# Mutating a minibinder against a DUF4164 family protein

The target was a DUF4164 family protein from Neoroseomonas oryzicola.

Target sequence: MTEQSEPGAPARLDWLELSEDLQAVVDASRDVATAVDRLTAEHDRLGGTNDARQLQEALDNANQNLASAADALDRATRRLSEKAVAIVGLALDAEHGRM

Starting minibinder: SVDEYFKINEEAQLKAIKILKEGGEDAAEKLEKLAEETEKKLKEVIKEAEKEAKEGNSFKDKAFLKFVKKNPPMYKVLKELVPAVRAALKAEKN

Predicted structure:
């Protein structure tokens, strides 16, 4: 028999892709945690200094870094979720013989 | 606390990667249990952070809560993965 009898090969190969996509979520999540730590450190540092303009700019920068890291995490999470949905869809299509 | 959220979330993420790399016929069940355990822990931490943000007017806690509302915690992602892992395990047996 030919490979026609195993149309689910793409679903089997997704083990590695799932692991890689989940690793990307881990990496992005670590960047968010780092950005929160930096925001906290900047906030604590600002409490001990008297240059309000520079301190406010540092807080704004740290908040922007956090927002950027959160956006990257959102993109990595969406990619993982889309792949999970696709794997389920391919498995259902194979089971029902759908085109 | 914020620190506790990231610690628990990262532990769940690393355990999930280990489960996926090992594979095996019980991988989906392990992920499901991990998601349930993580959900219980993180819901308590988020609830505490919400309370602290309202009572303490903490800049850090309020920024964190906005982040959590927009980015799903890991247990929600794991729950979405379970059906995909089950499908992949079925294909592996074939």
């Amino acid at each position: 028999m030919t490979e026609q009898s195993e149309p689910g090969a793409p679903a089997r190969l997704d083990w590695l892709e799932l692991s890689e996509d989940l690793q990307a979520v881990v990496d992005a999540s670590r960047d968010v945690a780092t950005a929160v730590d930096r925001l906290t450190a900047e906030h604590d540092r600002l409490g001990g200094t008297n240059d309000a303009r520079q301190l406010q700019e540092a807080l704004d920068n740290a908040n922007q870094n956090l927002a950027s890291a959160a956006d990257a995490l959102d993109r990595a999470t969406r990619r993982l979720s889309e792949k999970a949905v696709a794997i389920v869809g391919l498995a259902l299509d194979a089971e029902h013989g759908r085109m | 606390s914020v620190d506790e959220y990231f610690k628990i979330n990262e532990e769940a993420q690393l355990k999930a990667i280990k489960i996926l790399k090992e594979g095996g016929e019980d991988a989906a069940e392990k992920l499901e249990k991990l998601a349930e355990e993580t959900e219980k822990k993180l819901k308590e931490v988020i609830k505490e952070a919400e309370k602290e943000a309202k009572e303490g007017n903490s800049f850090k806690d309020k920024a964190f809560l906005k982040f959590v509302k927009k980015n799903p915690p890991m247990y929600k992602v794991l729950k979405e993965l379970v059906p995909a892992v089950r499908a992949a395990l079925k294909a592996e047996k074939n």

All structures and binding outcomes here were computed, and none was measured.

## The central helix contacts

In round 1, our calculations indicated that I17V with A63V favored complex formation. In binder helix 1, I17 had reached target L22, Q23 and V26, whereas valine kept only L22. In helix 3, V63 settled against target L39, which alanine had only grazed. Filling that hydrophobic gap may have helped, though neither mutation was tested alone. Both were carried forward into the incumbent.

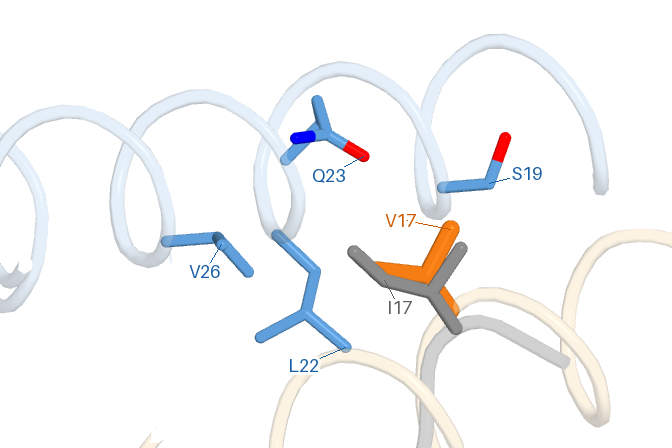
I17V near target S19, L22, Q23 and V26, with the old side chain gray, the new one orange and target residues blue. Only one of the repeated predictions is pictured each time, with dashes for its possible hydrogen bonds; the text counts only contacts that most of the models share.

For round 2's V77W and A91Q variant, both in binder helix 4, binding probably deteriorated. V77 had rested against target L80, but tryptophan met target T77 instead, perhaps being too bulky for the original spot. Q91 kept the alanine's contact with target A91. The incumbent stayed.

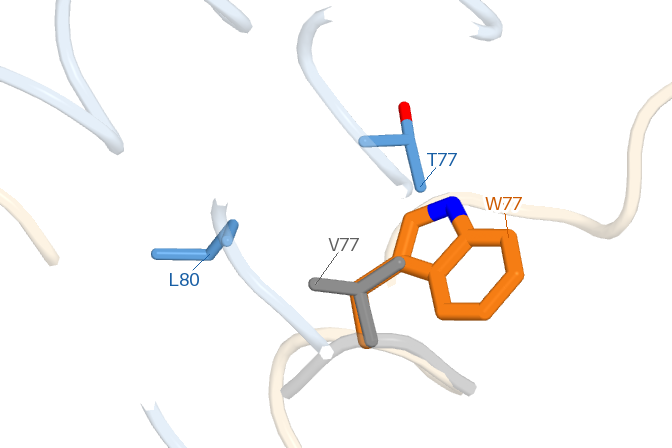
V77W with target T77 and L80.

In round 3, following L14Q and G24I, predicted affinity fell far below the incumbent's, and the complex could not be modelled reliably. Binder L14 had covered target V26, a nonpolar partner poorly suited to glutamine. G24 lay in a loop just within reach of target W15, where a branched side chain might have strained the turn.

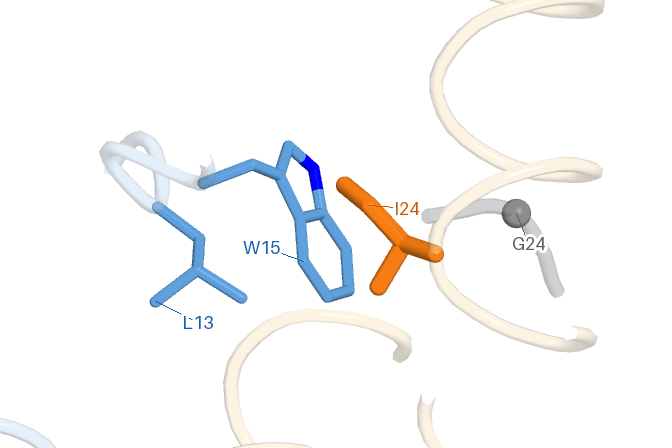
G24I laid onto the earlier design's pose, with target L13 and W15.

## Helices 3 and 4 and the patch around target V36

In round 4, the calculations indicated that K60F with A84S strongly disfavored complex formation. Binder K60 had lain across target V36 and T40 and formed a salt bridge with D37. Phenylalanine gave up that charge pair and contacted target L39, T40 and H43. Binder S84 hydrogen-bonded to the backbone of target A84 but lost target I87, and binder E80 lost its hydrogen bond to target S81. The new contacts apparently could not replace the old ones.

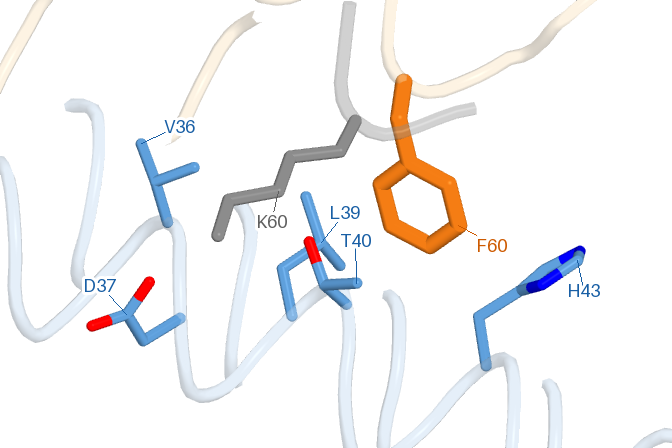
K60F with target V36, D37, L39, T40 and H43.

With round 5's L14V, K21T and F59S, binding probably deteriorated sharply. Binder F59 had spanned target L39, T40 and H43, while serine only brushed H43, and neighboring K60 lost its salt bridge. V14 no longer held target V26, and binder position 21 stayed marginal to target S19. Shrinking two hydrophobic side chains was the likeliest cost.

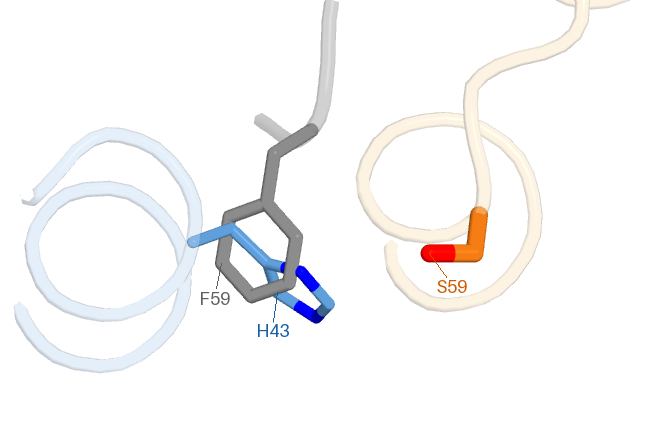
F59S near target H43, with the old binder laid onto the new pose.

In round 6, after F6L, E80S and A84G, modelled affinity dropped steeply against the incumbent. Binder F6 had covered target V32, A33 and V36, of which leucine kept only A33. In helix 4, S80 lost the hydrogen bond to target S81, and G84 retained only glancing contact with target A84 and I87. All three side chains were smaller, which plausibly left the interface underfilled.

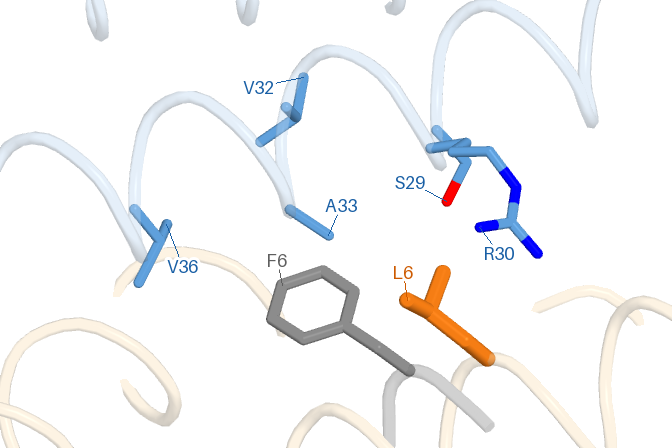
F6L with target S29, R30, V32, A33 and V36.

For round 7, the calculations indicated that V2M, E80Y and A87W heavily disfavored the complex. Binder M2 gained contact with target V36, and W87 with target V88 and L92. However, Y80 lost the hydrogen bond to target S81, binder K60 slipped off target V36, and binder K90 lost a salt bridge to target E95. Extra hydrophobic surface seemingly did not offset those losses.

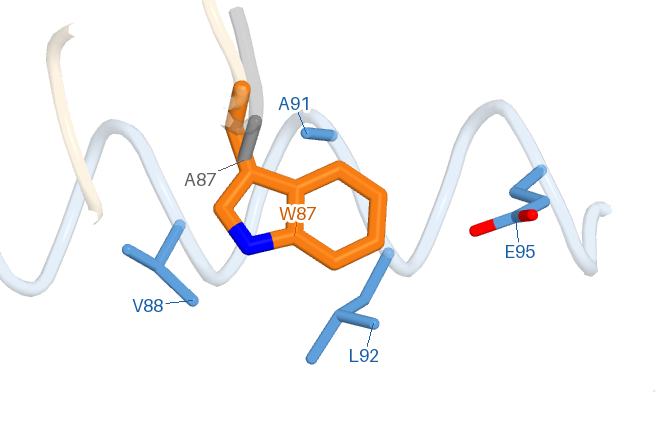
A87W with target V88, A91, L92 and E95.

For the F59K and A84P variant in round 8, binding probably became much weaker, and no trustworthy bound arrangement emerged. Lysine replaced the ring that had covered target L39, T40 and H43. Proline entered binder helix 4 where alanine had met target A84 and I87, and since it lacks a backbone NH, it may have disrupted the helix.

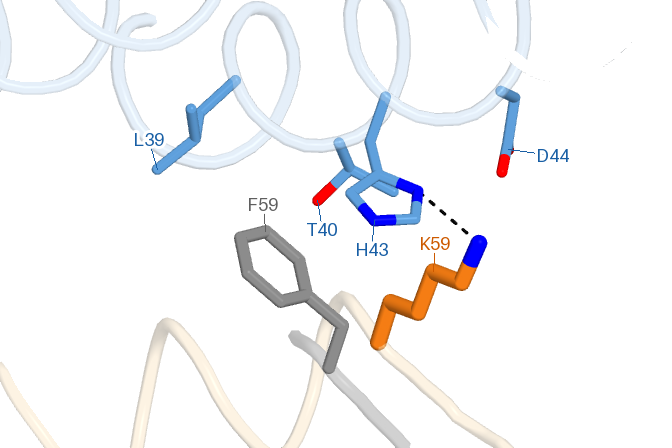
F59K with target L39, T40, H43 and D44.

## Helix 1 and the contacts around it

In round 9, following E10V, V17S and L89F, expected affinity was far lower than the incumbent's, with no dependable model of the complex. Valine could not reproduce binder E10's salt bridge to target R30. Serine put a polar group where V17 had met target L22, and phenylalanine enlarged the binder side chain beside target W15. Any of these could have contributed.

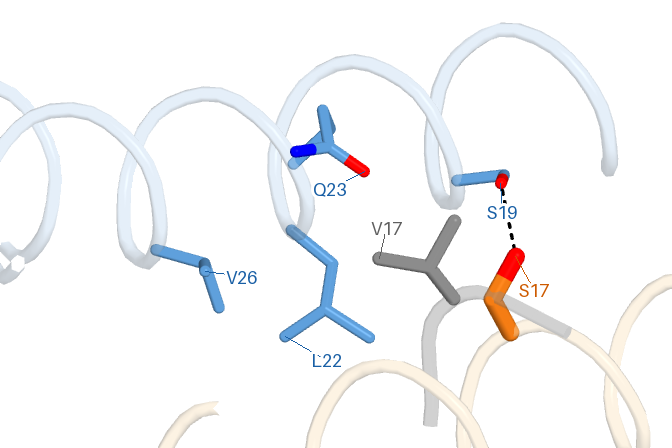
V17S with target S19, L22, Q23 and V26.

In round 10, our calculations indicated that A16V, K60R and A88Q strongly disfavored association. Binder R60 kept target D37 and T40 but lost V36. Q88 exchanged the alanine's contact with target L13 for a hydrogen bond to the backbone of target A11. V16 gained target L22, while binder L20 lost both L18 and L22, suggesting that the added bulk displaced an established contact.

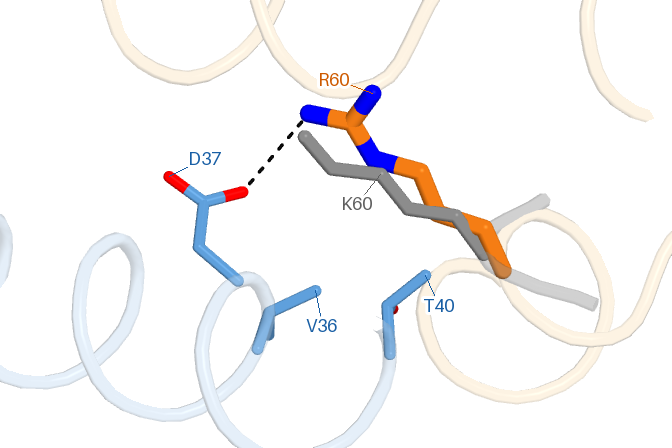
K60R with target V36, D37 and T40.

With E10D, L20R and F59N in round 11, binding probably worsened greatly, and the binder could not be placed with any certainty. Binder L20 had nestled among target W15, L18, S19 and L22, a largely nonpolar site ill suited to arginine's charge. N59 removed the aromatic ring beside target L39, and D10 shortened the acid facing target R30.

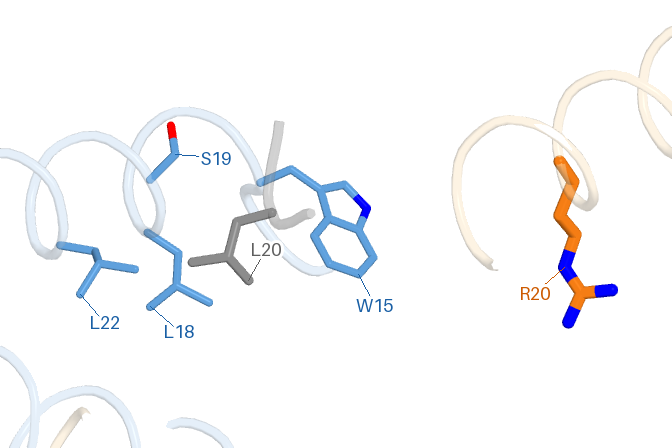
L20R laid onto the earlier design's pose, with target W15, L18, S19 and L22.

## The loop before helix 4 and the flanking helices

In round 12, following E44K and N71H, predicted affinity was maintained at about the incumbent's level. Binder position 44, in helix 2, had no lasting target contact with either charge. In the loop, N71 had only skimmed target A70 and D74, whereas histidine leaned on A70 and hydrogen-bonded to D74. Binder F67 lost target A70, so this may have been an even trade. Neither mutation was kept.

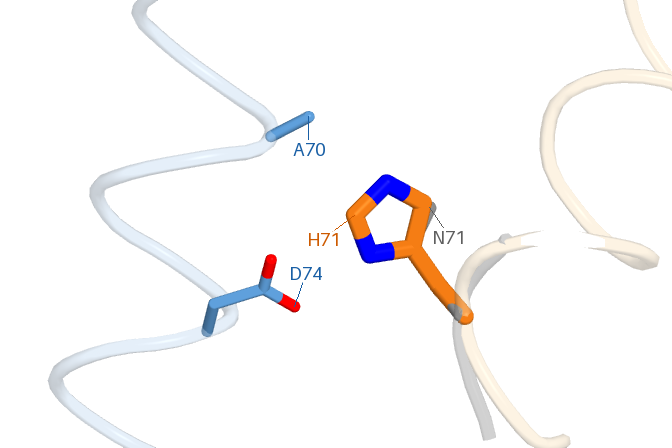
N71H with target A70 and D74.

For round 13, the calculations indicated that Q13N, V17A and E80R greatly disfavored complex formation. Binder N13 retained target V26 and added L22, but A17 largely withdrew from L22. R80 reversed the charge and lost the hydrogen bond to target S81. This was the third replacement of binder E80 to lose that bond and fare much worse, although always alongside other mutations.

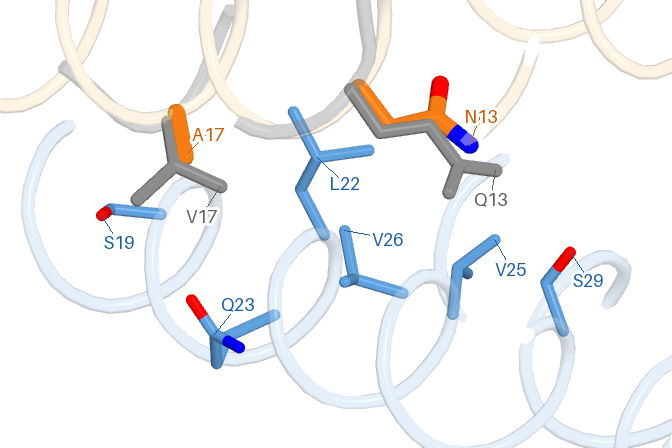
Q13N and V17A with target S19, L22, Q23, V25, V26 and S29.

For round 14's E10D, L81Y and A84G variant, binding probably deteriorated. Binder D10 preserved the salt bridge to target R30, so aspartate could still reach. Y81 kept target L80 but swapped L18 for A84, while binder G84 lost the alanine's fit against target A84 and I87. Binder K90 also lost its pairing with target E95, making helix 4 the likelier source of the decline.

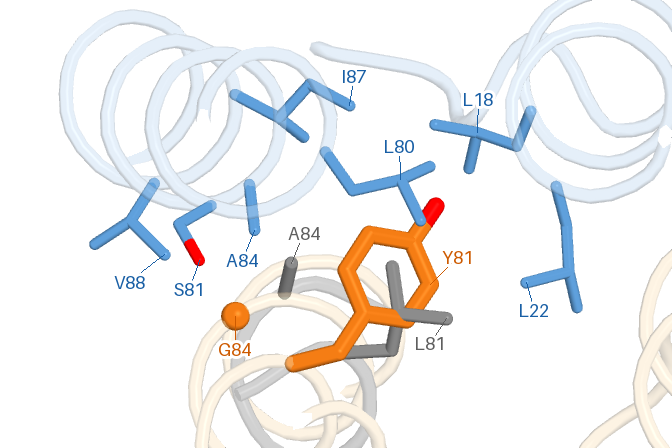
L81Y and A84G with target L18, L22, L80, S81, A84, I87 and V88.

## Around target L13 and W15

In round 15, after V17I, L20M and E92P, computed affinity decreased sharply relative to the incumbent. Restoring binder I17 regained target Q23, but M20 lost target L22 while keeping W15, L18 and S19. Binder E92 had hydrogen-bonded to the backbone of target L13, and proline made no stable contact there. Those two losses offered a plausible explanation.

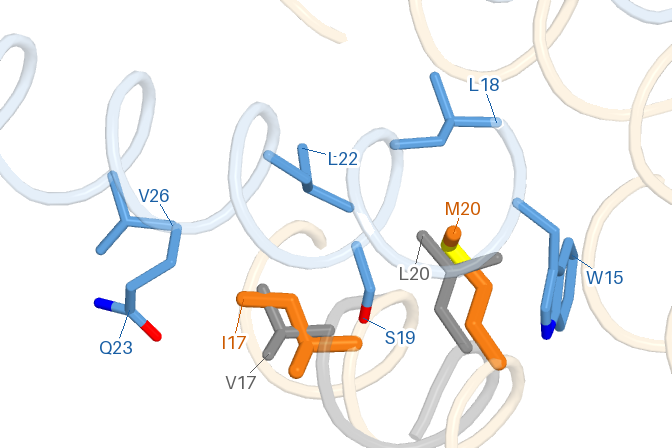
L20M and V17I with target W15, L18, S19, L22, Q23 and V26.

In round 16, our calculations indicated that N71H, V82A and A88G strongly favored complex formation. Binder H71 again met target A70 and hydrogen-bonded to D74, while position 82 had no consistent target contact before or after. G88 loosened the alanine's contact with target L13, and binder L89 gained that residue, so removing a methyl group may have let the helix settle differently.

N71H had been part of a neutral pair in round 12, which pointed toward V82A, A88G or the combination. Other contacts were lost, including binder V77 with target L80, and the contacts did not explain the size of the gain. All three mutations were carried forward.

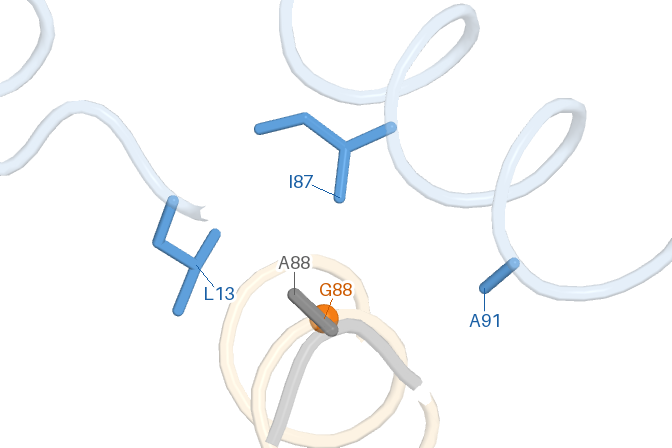
A88G with target L13, I87 and A91.

## What the predictions favor for this target

The best design combined I17V, A63V, N71H, V82A and A88G. It had a confidently modelled interface and was predicted to bind far better than the starting design.

Its sequence: SVDEYFKINEEAQLKAVKILKEGGEDAAEKLEKLAEETEKKLKEVIKEAEKEAKEGNSFKDKVFLKFVKKHPPMYKVLKELAPAVRAGLKAEKN

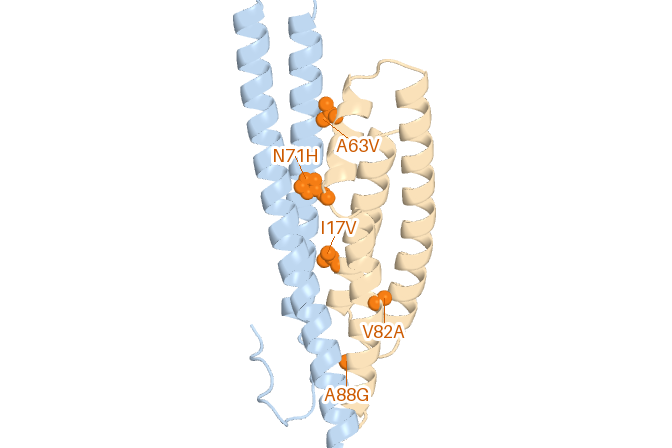
The whole final complex, with the target pale blue, the binder pale orange and side chains that differ from the start as orange spheres.

Because mutations came in groups, individual preferences remain inferences. The predictions favor a long hydrophobic binder face, with aromatic F6 over target V32, A33 and V36, and F59 over target L39, T40 and H43, supported by V63. They favor aliphatic side chains at binder 14, 17 and 20 along target V26, L22, L18 and W15, with L89 beside target L13 and W15. Small residues suit helix 4, namely alanine at 84 and, in the best combination, A82 and G88.

The favored polar contacts pair a binder acid at 10 with target R30, K60 with target D37, E80 with target S81, and E92 with the backbone of target L13. Binder H71 can add target D74.

The predictions argue against shrinking the hydrophobic anchors or making them polar, replacing binder A84 or E80, putting proline in helix 4, and adding bulk at the expense of existing contacts.